User: The target is a bacterial Sel1 repeat family protein.

Target sequence: MTKKLLCFVFLTVSIFANAQNRYDTPANATFTNTYVPMTHEEMMLRAAAEVYREKRAREDFDKYSRTAYEYLQKKQIGYFTSYANAALSTGYYNSQLYYNLGISYYLSGQKRKGKKFLKKALKKGFLEANRALFAIKKKEILSYSWFIY

Starting nanobody, numbered sequentially: QVQLVESGGGLVQAGGSLRLSCAVSGRISSKDIMGWFRQAPGKEREFVATILASDGDTLYADSVKGRFTISRDTAKNMVFLQMNSLKIEDTALYYCAVLKIRRPPGGRPPPSDSYWGQGTQVTVSS

In silico complex, binder last:
């Protein structure tokens, strides 16, 4: 991992240790040795692991999103949907992915779920979702041409 | 081609009401969508309410449904937002917008041409 990761770990451990120091603990009595539930090194390793997980989650989102759109270009909507959901499972998102997932669920017959994702896209500023939601209210038939990629 | 001027913002107590107005200059076709969006400090702009030019059908954000009403005066080329039962979380800069539709619904929806006003501030106090 990088120097920035190690530096971040040290900073987070310092902040954590300061919060712990507000706890009343026995000072160095022979039978009541100061209890530390986690060593300094353990705390730093856990903080580093969290930073690494966050970086990997973002990288996985980018990879799954790219793969999803590759399948969409091949008109393989089922695979698009699977990889789009994998991308969202990382905790990251973007509004265009919400929109296209909404279209995919709607076309599959899962109309309530499709509308839910279109509303998420609109809430996050993807204005084209407004047109899709009006089209659905007007009972227009949606198609593959409604995807935006 | 389309110019938008919002008015009617101000300071109001929680539970109170305000009516926002938007004067629209320029041509509005039947396929265009008009509406209101808002942006609180440090947050992304979010959808509030939209109205379809062709028949006046509406869509609302879940957070404002039942409290806000969008309407249009076609003769005066105006769009309104009646805001009732205002909450502190409704505090934001409110933008009027027009989404110009270059292709009809049912075809591929290209990215819309969007036109925005300068915004009018709504501040809800406790």
């Amino acid at each position: 991992m990088t120097k920035k990761l190690l530096c971040f770990v040290f900073l987070t451990v310092s902040i954590f240790a300061n919060a712990q120091n507000r706890y009343d603990t026995p000072a160095n009595a022979t039978f009541t040795n100061t209890y530390v539930p986690m060593t300094h090194e353990e705390m730093m390793l856990r903080a580093a692991a969290e930073v690494y997980r966050e970086k990997r989650a973002r990288e996985d989102f980018d990879k799954y999103s790219r793969t999803a759109y590759e399948y969409l270009q091949k008109k393989q909507i089922g695979y698009f949907t699977s990889y789009a959901n994998a991308a969202l499972s990382t905790g990251y998102y973007n509004s265009q992915l919400y929109y296209n997932l909404g279209i995919s669920y709607y076309l599959s017959g899962q109309k309530r779920k499709g509308k839910k994702f279109l509303k998420k896209a609109l809430k996050k500023g993807f204005l084209e979702a407004n047109r899709a939601l009006f089209a659905i209210k007007k009972k227009e038939i949606l198609s593959y041409s409604w995807f935006i990629y | 081609q389309v110019q938008l001027v919002e008015s009617g913002g101000g300071l109001v107590q929680a539970g109170g009401s305000l009516r926002l107005s938007c004067a629209v200059s320029g041509r509005i076709s039947s396929k265009d969508i008009m509406g209101w969006f808002r942006q609180a400090p440090g947050k992304e702009r979010e959808f509030v309410a939209t109205i379809l030019a062709s028949d006046g059908d509406t869509l609302y954000a879940d957070s404002v449904k039942g409290r806000f009403t969008i309407s249009r005066d076609t003769a005066k080329n105006m769009v309104f937002l009646q805001m009732n039962s205002l909450k502190i979380e409704d505090t934001a800069l409110y933008y009027c917008a027009v989404l110009k539709i270059r292709r009809p619904p049912g075809g591929r929806p290209p990215p819309s041409d969007s036109y925005w006003g300068q915004g009018t501030q709504v501040t809800v106090s406790s």

Reply: Every structure and binding outcome here comes from a computed prediction of the interface, not from measurement.

User: What does L52T + D55E do in the first round?

Reply: In the binder's CDR2, Leu52 rests against target Phe134 and Asp55 forms a salt bridge with target Lys138. The pair is predicted to be severely damaging, leaving no reliable binding pose. Threonine offers less hydrophobic surface and glutamate moves the charge outward, so either could be responsible.

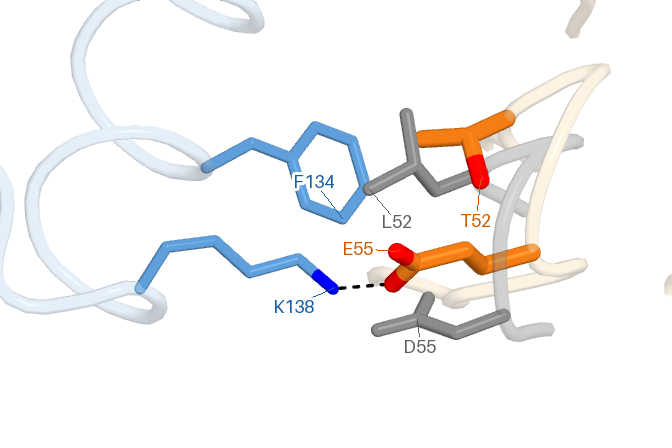
L52T + D55E near target Phe134 and Lys138, with old side chains gray, new ones orange and target residues blue. In every panel, a dashed line is a polar contact in that particular model; the text goes by what most predictions agree on, which may be fewer bonds.

User: And L52F + D57E + P110F?

Reply: Besides Leu52, this replaces CDR2's Asp57, which touches target Phe134 and pairs with Lys137 and Lys138, and CDR3's Pro110, whose backbone hydrogen-bonds to target Arg131. The variant is predicted to bind far worse, and its placement is uncertain. Three larger side chains may crowd the interface.

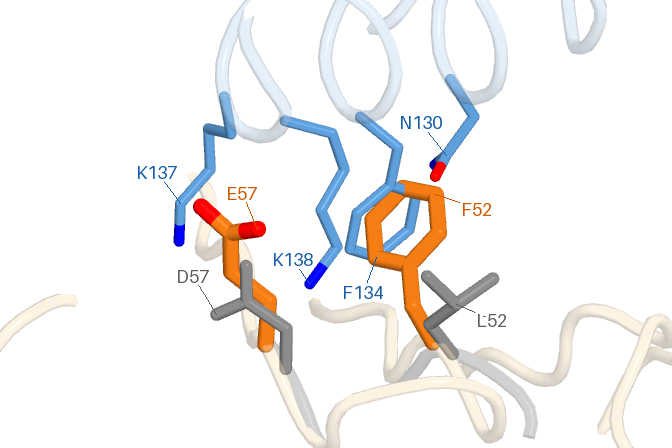
D57E and L52F laid onto the earlier pose, with target Asn130, Phe134, Lys137 and Lys138.

User: What about L52I + T58E?

Reply: Leu52 changes alongside its CDR2 neighbor Thr58, which makes a backbone hydrogen bond to target Lys137. The modelled interface deteriorates sharply, with no dependable pose. Isoleucine's different branching or the added charge could disturb the loop, but their effects cannot be separated.

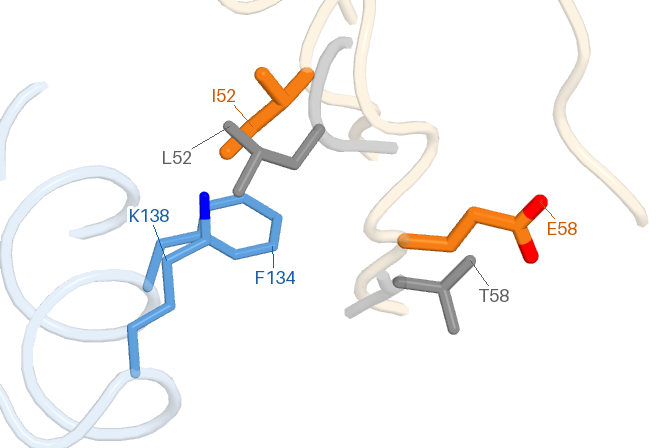
L52I + T58E with target Phe134 and Lys138.

User: How does T50L fare?

Reply: Binder Thr50, in CDR2, both touches and hydrogen-bonds to target Asn130. Leucine is predicted to destabilize the complex greatly, and no convincing arrangement emerges. It is bulkier and lacks the hydroxyl, which suggests this spot needs a small polar residue.

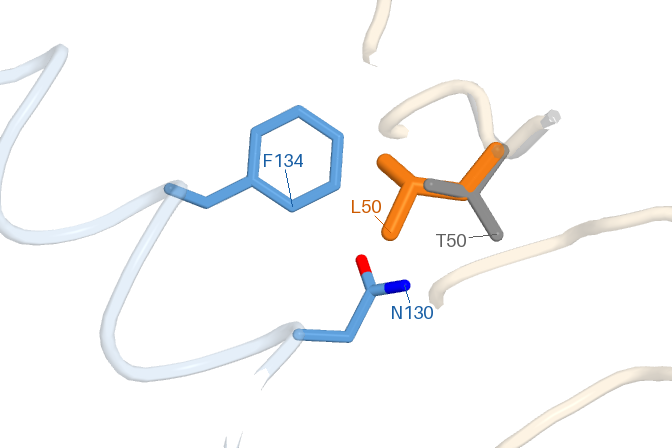
T50L laid onto the earlier pose, with target Asn130 and Phe134.

User: What happens with D55N?

Reply: This changes only binder Asp55, the partner of target Lys138. The substitution is predicted to be highly damaging, and the binder has no clear placement. Asparagine keeps roughly the shape but drops the charge, so the salt bridge probably matters.

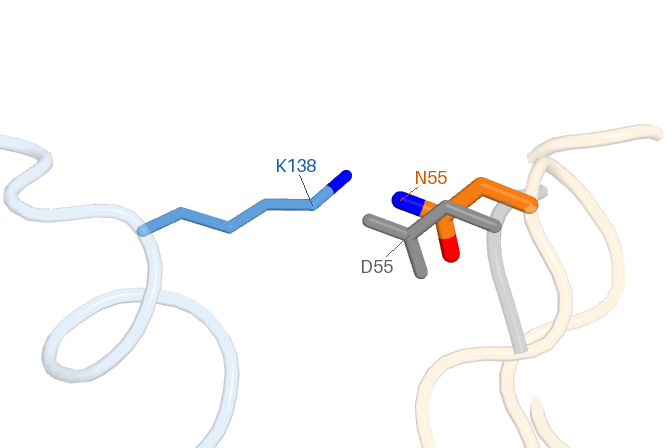
D55N with target Lys138.

User: And S114H?

Reply: Ser114, in CDR3, only grazes target Leu127. With histidine, the design is predicted to bind far better and becomes the incumbent. His114 lies against Leu127, while binder Ile101 also reaches that leucine and Thr50 gains contact with target Phe134. The larger side chain probably helps cover an exposed hydrophobic patch.

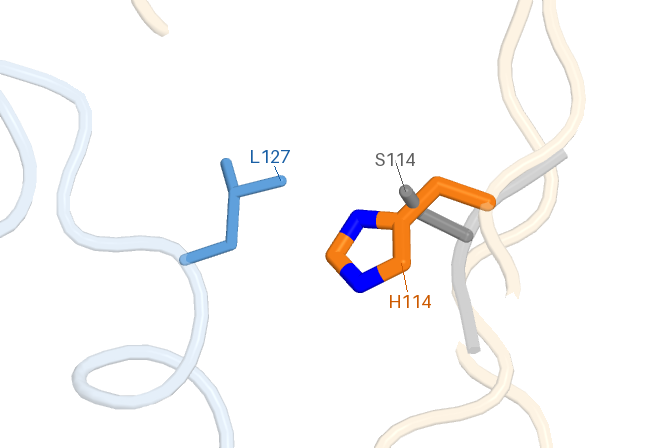
S114H with target Leu127.

User: What does L99Y + R108Q do to that incumbent?

Reply: Both sit in CDR3, where Leu99 now only brushes target Leu127 and Asn130, and Arg108 has no lasting contact. The modelled interface improves, so both are carried forward.

Tyr99 presses against target Leu127 and Glu128 and hydrogen-bonds to the latter. Gln108 hydrogen-bonds to target Gln96 and touches Ile148. Binder Pro105 settles against target Arg131 and Trp146, though Ile101 loses Leu127 and Glu128. Both new side chains combine packing with hydrogen bonding, and either could explain the gain.

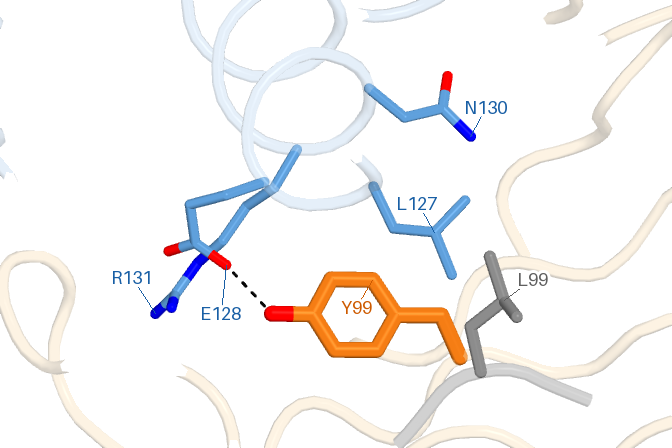
L99Y with target Leu127, Glu128, Asn130 and Arg131.

User: How about L59M?

Reply: Leu59, in CDR2, lies across target Leu133, Phe134 and Lys137. Methionine here is predicted to destabilize the complex substantially. It keeps the first two contacts but loses Lys137. In CDR3, Pro105 leaves target Arg131 and Trp146, and Arg103 loses its backbone hydrogen bond to Arg131. These losses apparently outweigh new contacts, including binder Phe37 with target Gly125 and binder Glu44 with target Tyr93.

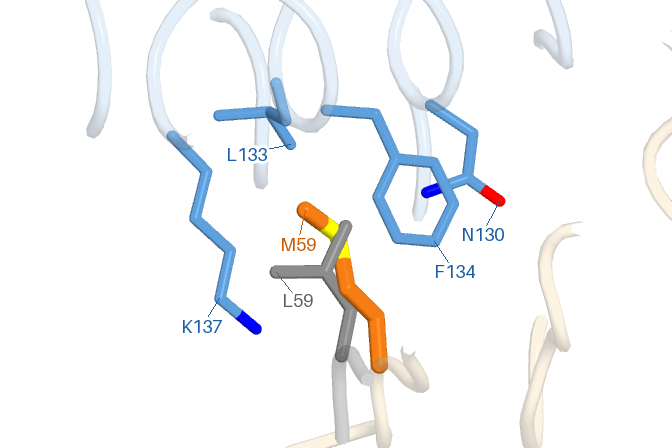
L59M with target Asn130, Leu133, Phe134 and Lys137.

User: What comes of P104G?

Reply: Pro104, in CDR3, makes only glancing contact with target Arg131. The variant is predicted to bind much worse. Gly104 has no steady contact and the pose shifts: binder Tyr99 loses its hydrogen bond to target Glu128, and Arg103 and Pro105 let go of Arg131. New contacts, including a salt bridge from binder Glu44 to target Lys124, do not compensate. Proline's rigidity likely holds the loop in position.

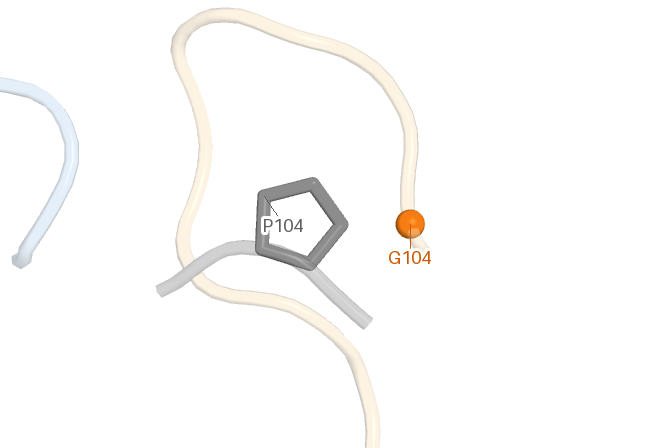
P104G, with the old binder laid onto the new pose and no target residue close enough to draw.

User: And L52I + G106P?

Reply: Binder Leu52 contacts target Phe134, while CDR3's Gly106 shares a backbone-to-backbone hydrogen bond with target Ser145. Together the substitutions are predicted to be very damaging, with no trustworthy pose. Proline restricts the backbone and lacks an amide hydrogen, which could break that bond. However, L52I also appeared in an earlier losing pair and may contribute.

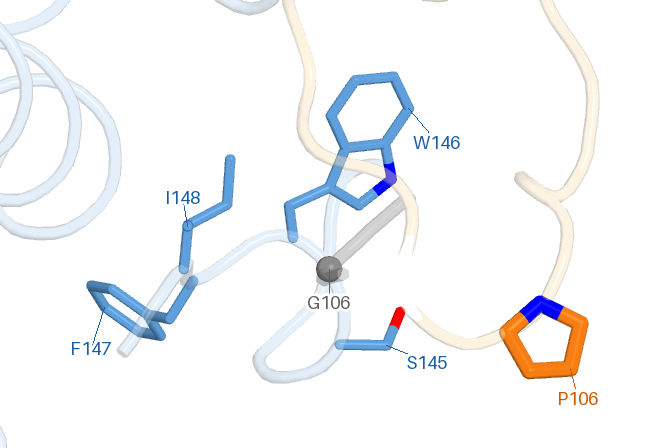
G106P laid onto the earlier pose, with target Ser145, Trp146, Phe147 and Ile148.

User: What does P105L do?

Reply: Binder Pro105 sits against target Arg131 and Trp146. The modelled interface deteriorates markedly. Leu105 holds neither contact, and binder Arg103 loses its bond to Arg131, although Gln108 gains one to the backbone of target Tyr149. Proline's compact ring and fixed bend seem more useful here than hydrophobicity alone.

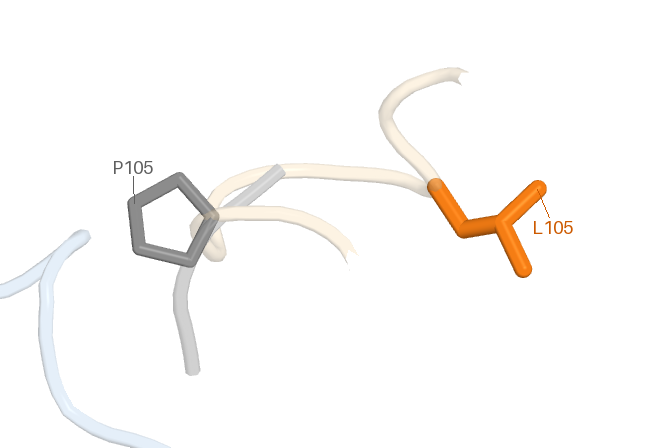
P105L, with the old binder laid onto the new pose and no target residue within drawing range.

User: What about combining L59M + P104G?

Reply: Binder Leu59 spans target Leu133, Phe134 and Lys137, and Pro104 skims Arg131. The combination is predicted to bind far worse. Met59 again misses Lys137, Gly104 makes no stable contact, and binder Arg103 and Pro105 lose their hold on the target. Neither substitution appears to offset the other.

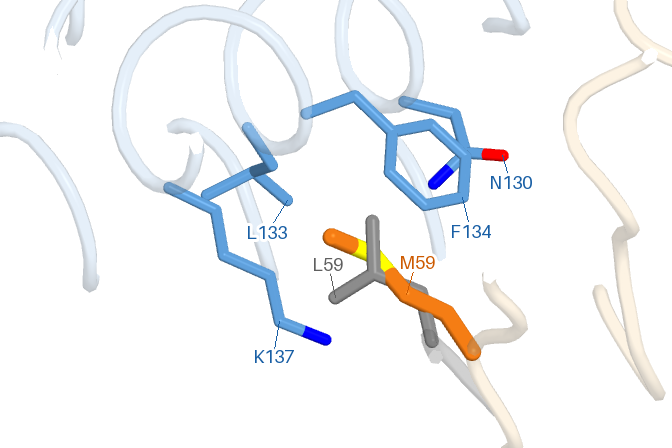
L59M with target Asn130, Leu133, Phe134 and Lys137.

User: How does L59P + Y99R + G107R turn out?

Reply: Along with Leu59, this replaces binder Tyr99, which engages target Leu127 and Glu128, and CDR3's Gly107, which lightly touches target Ile148. The set is predicted to destabilize the complex severely, leaving the pose unresolved. Proline may distort CDR2, and two arginines add positive charge near a basic target surface, but no single cause can be assigned.

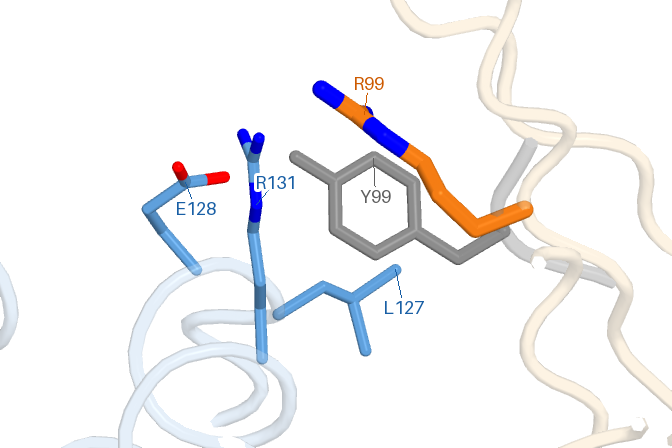
Y99R laid onto the earlier pose, with target Leu127, Glu128 and Arg131.

User: And L59Q?

Reply: Binder Leu59 again starts out touching target Leu133, Phe134 and Lys137. Glutamine is predicted to be strongly damaging. It retains only Phe134, even as binder Glu44 pairs with target Lys124. A polar amide is probably a poor match for Leu133 and the hydrocarbon stem of Lys137.

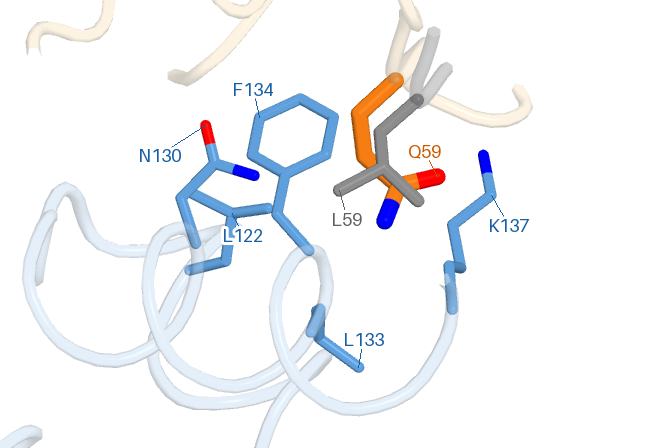
L59Q with target Leu122, Asn130, Leu133, Phe134 and Lys137.

User: What happens with L59M + A97V + H114E?

Reply: Leu59 has those same target partners; in CDR3, Ala97 has no steady contact and His114 rests on target Leu127. The trio is predicted to be advantageous and becomes the incumbent.

This time Met59 keeps Leu133, Phe134 and Lys137. Val97 grazes Leu127 and Glu114 stays against it. Framework Phe37 gains target Gly125, and Glu44 pairs with target Lys124, but both contacts also occur in losing variants. Since L59M alone was predicted to be damaging, one or both accompanying substitutions probably seat the binder in a way that suits methionine. The contacts do not reveal which.

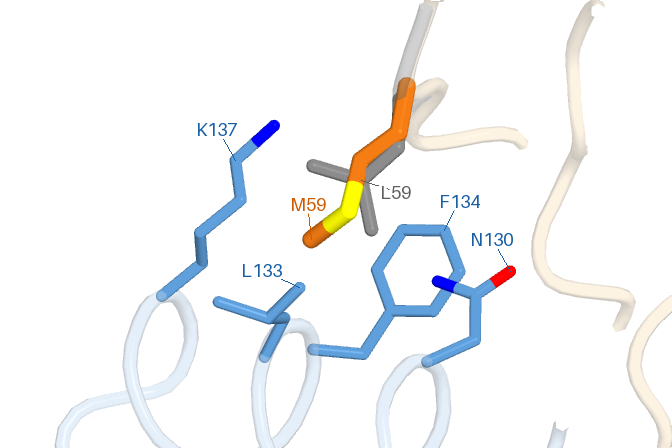
L59M with target Asn130, Leu133, Phe134 and Lys137.

User: What about P105F + G106M?

Reply: Binder Pro105 contacts target Arg131 and Trp146, and Gly106 bonds to the backbone of Ser145. The modelled interface deteriorates greatly. Neither replacement keeps a steady contact, and the hydrogen bonds from binder Arg103 to target Arg131 and from Gln108 to target Gln96 disappear, though Asp57 gains packing against target Lys137. Bulky residues probably disrupt this turn.

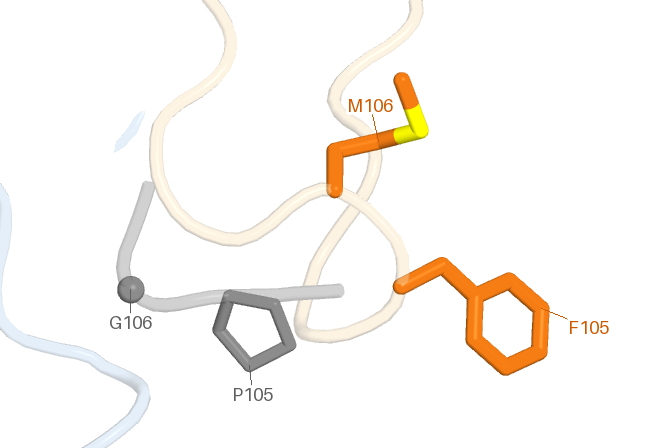
P105F + G106M, with the old binder laid onto the new pose and no target residue near enough to show.

User: Which design is best overall?

Reply: The incumbent, carrying L59M + A97V + L99Y + R108Q + S114E, has a confidently modelled interface and is predicted to bind far better than the starting nanobody.

Its sequence: QVQLVESGGGLVQAGGSLRLSCAVSGRISSKDIMGWFRQAPGKEREFVATILASDGDTMYADSVKGRFTISRDTAKNMVFLQMNSLKIEDTALYYCVVYKIRRPPGGQPPPSDEYWGQGTQVTVSS

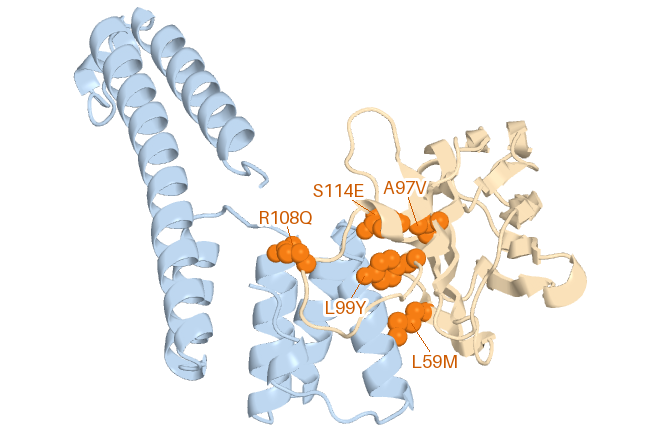
The final complex, with the target pale blue, the binder pale orange and side chains that differ from the start as orange spheres.

User: What does this target want from a binder?

Reply: Along the target helix from Asn130 to Lys138, the predictions favor a closely fitted CDR2: small polar Thr50 for Asn130, Leu52 for Phe134, and negatively charged Asp55 and Asp57 for the lysines. Leu52 and Asp57 were never changed alone, so their case is less certain. Binder position 59 suits a hydrophobic residue that reaches Leu133, Phe134 and Lys137, with methionine favored only alongside A97V + H114E.

Around target Leu127, they favor fuller coverage, with a side chain longer than serine at binder position 114 and a tyrosine at 99 that also bonds to Glu128. In CDR3, they favor keeping Pro104, Pro105 and Gly106, which appear to shape the loop against target Arg131, Ser145 and Trp146, with Gln108 reaching target Gln96 and Ile148.

The changes to avoid are neutralizing binder Asp55, putting a bulky hydrophobe at 50 or a polar amide at 59, and loosening or enlarging the proline-glycine turn.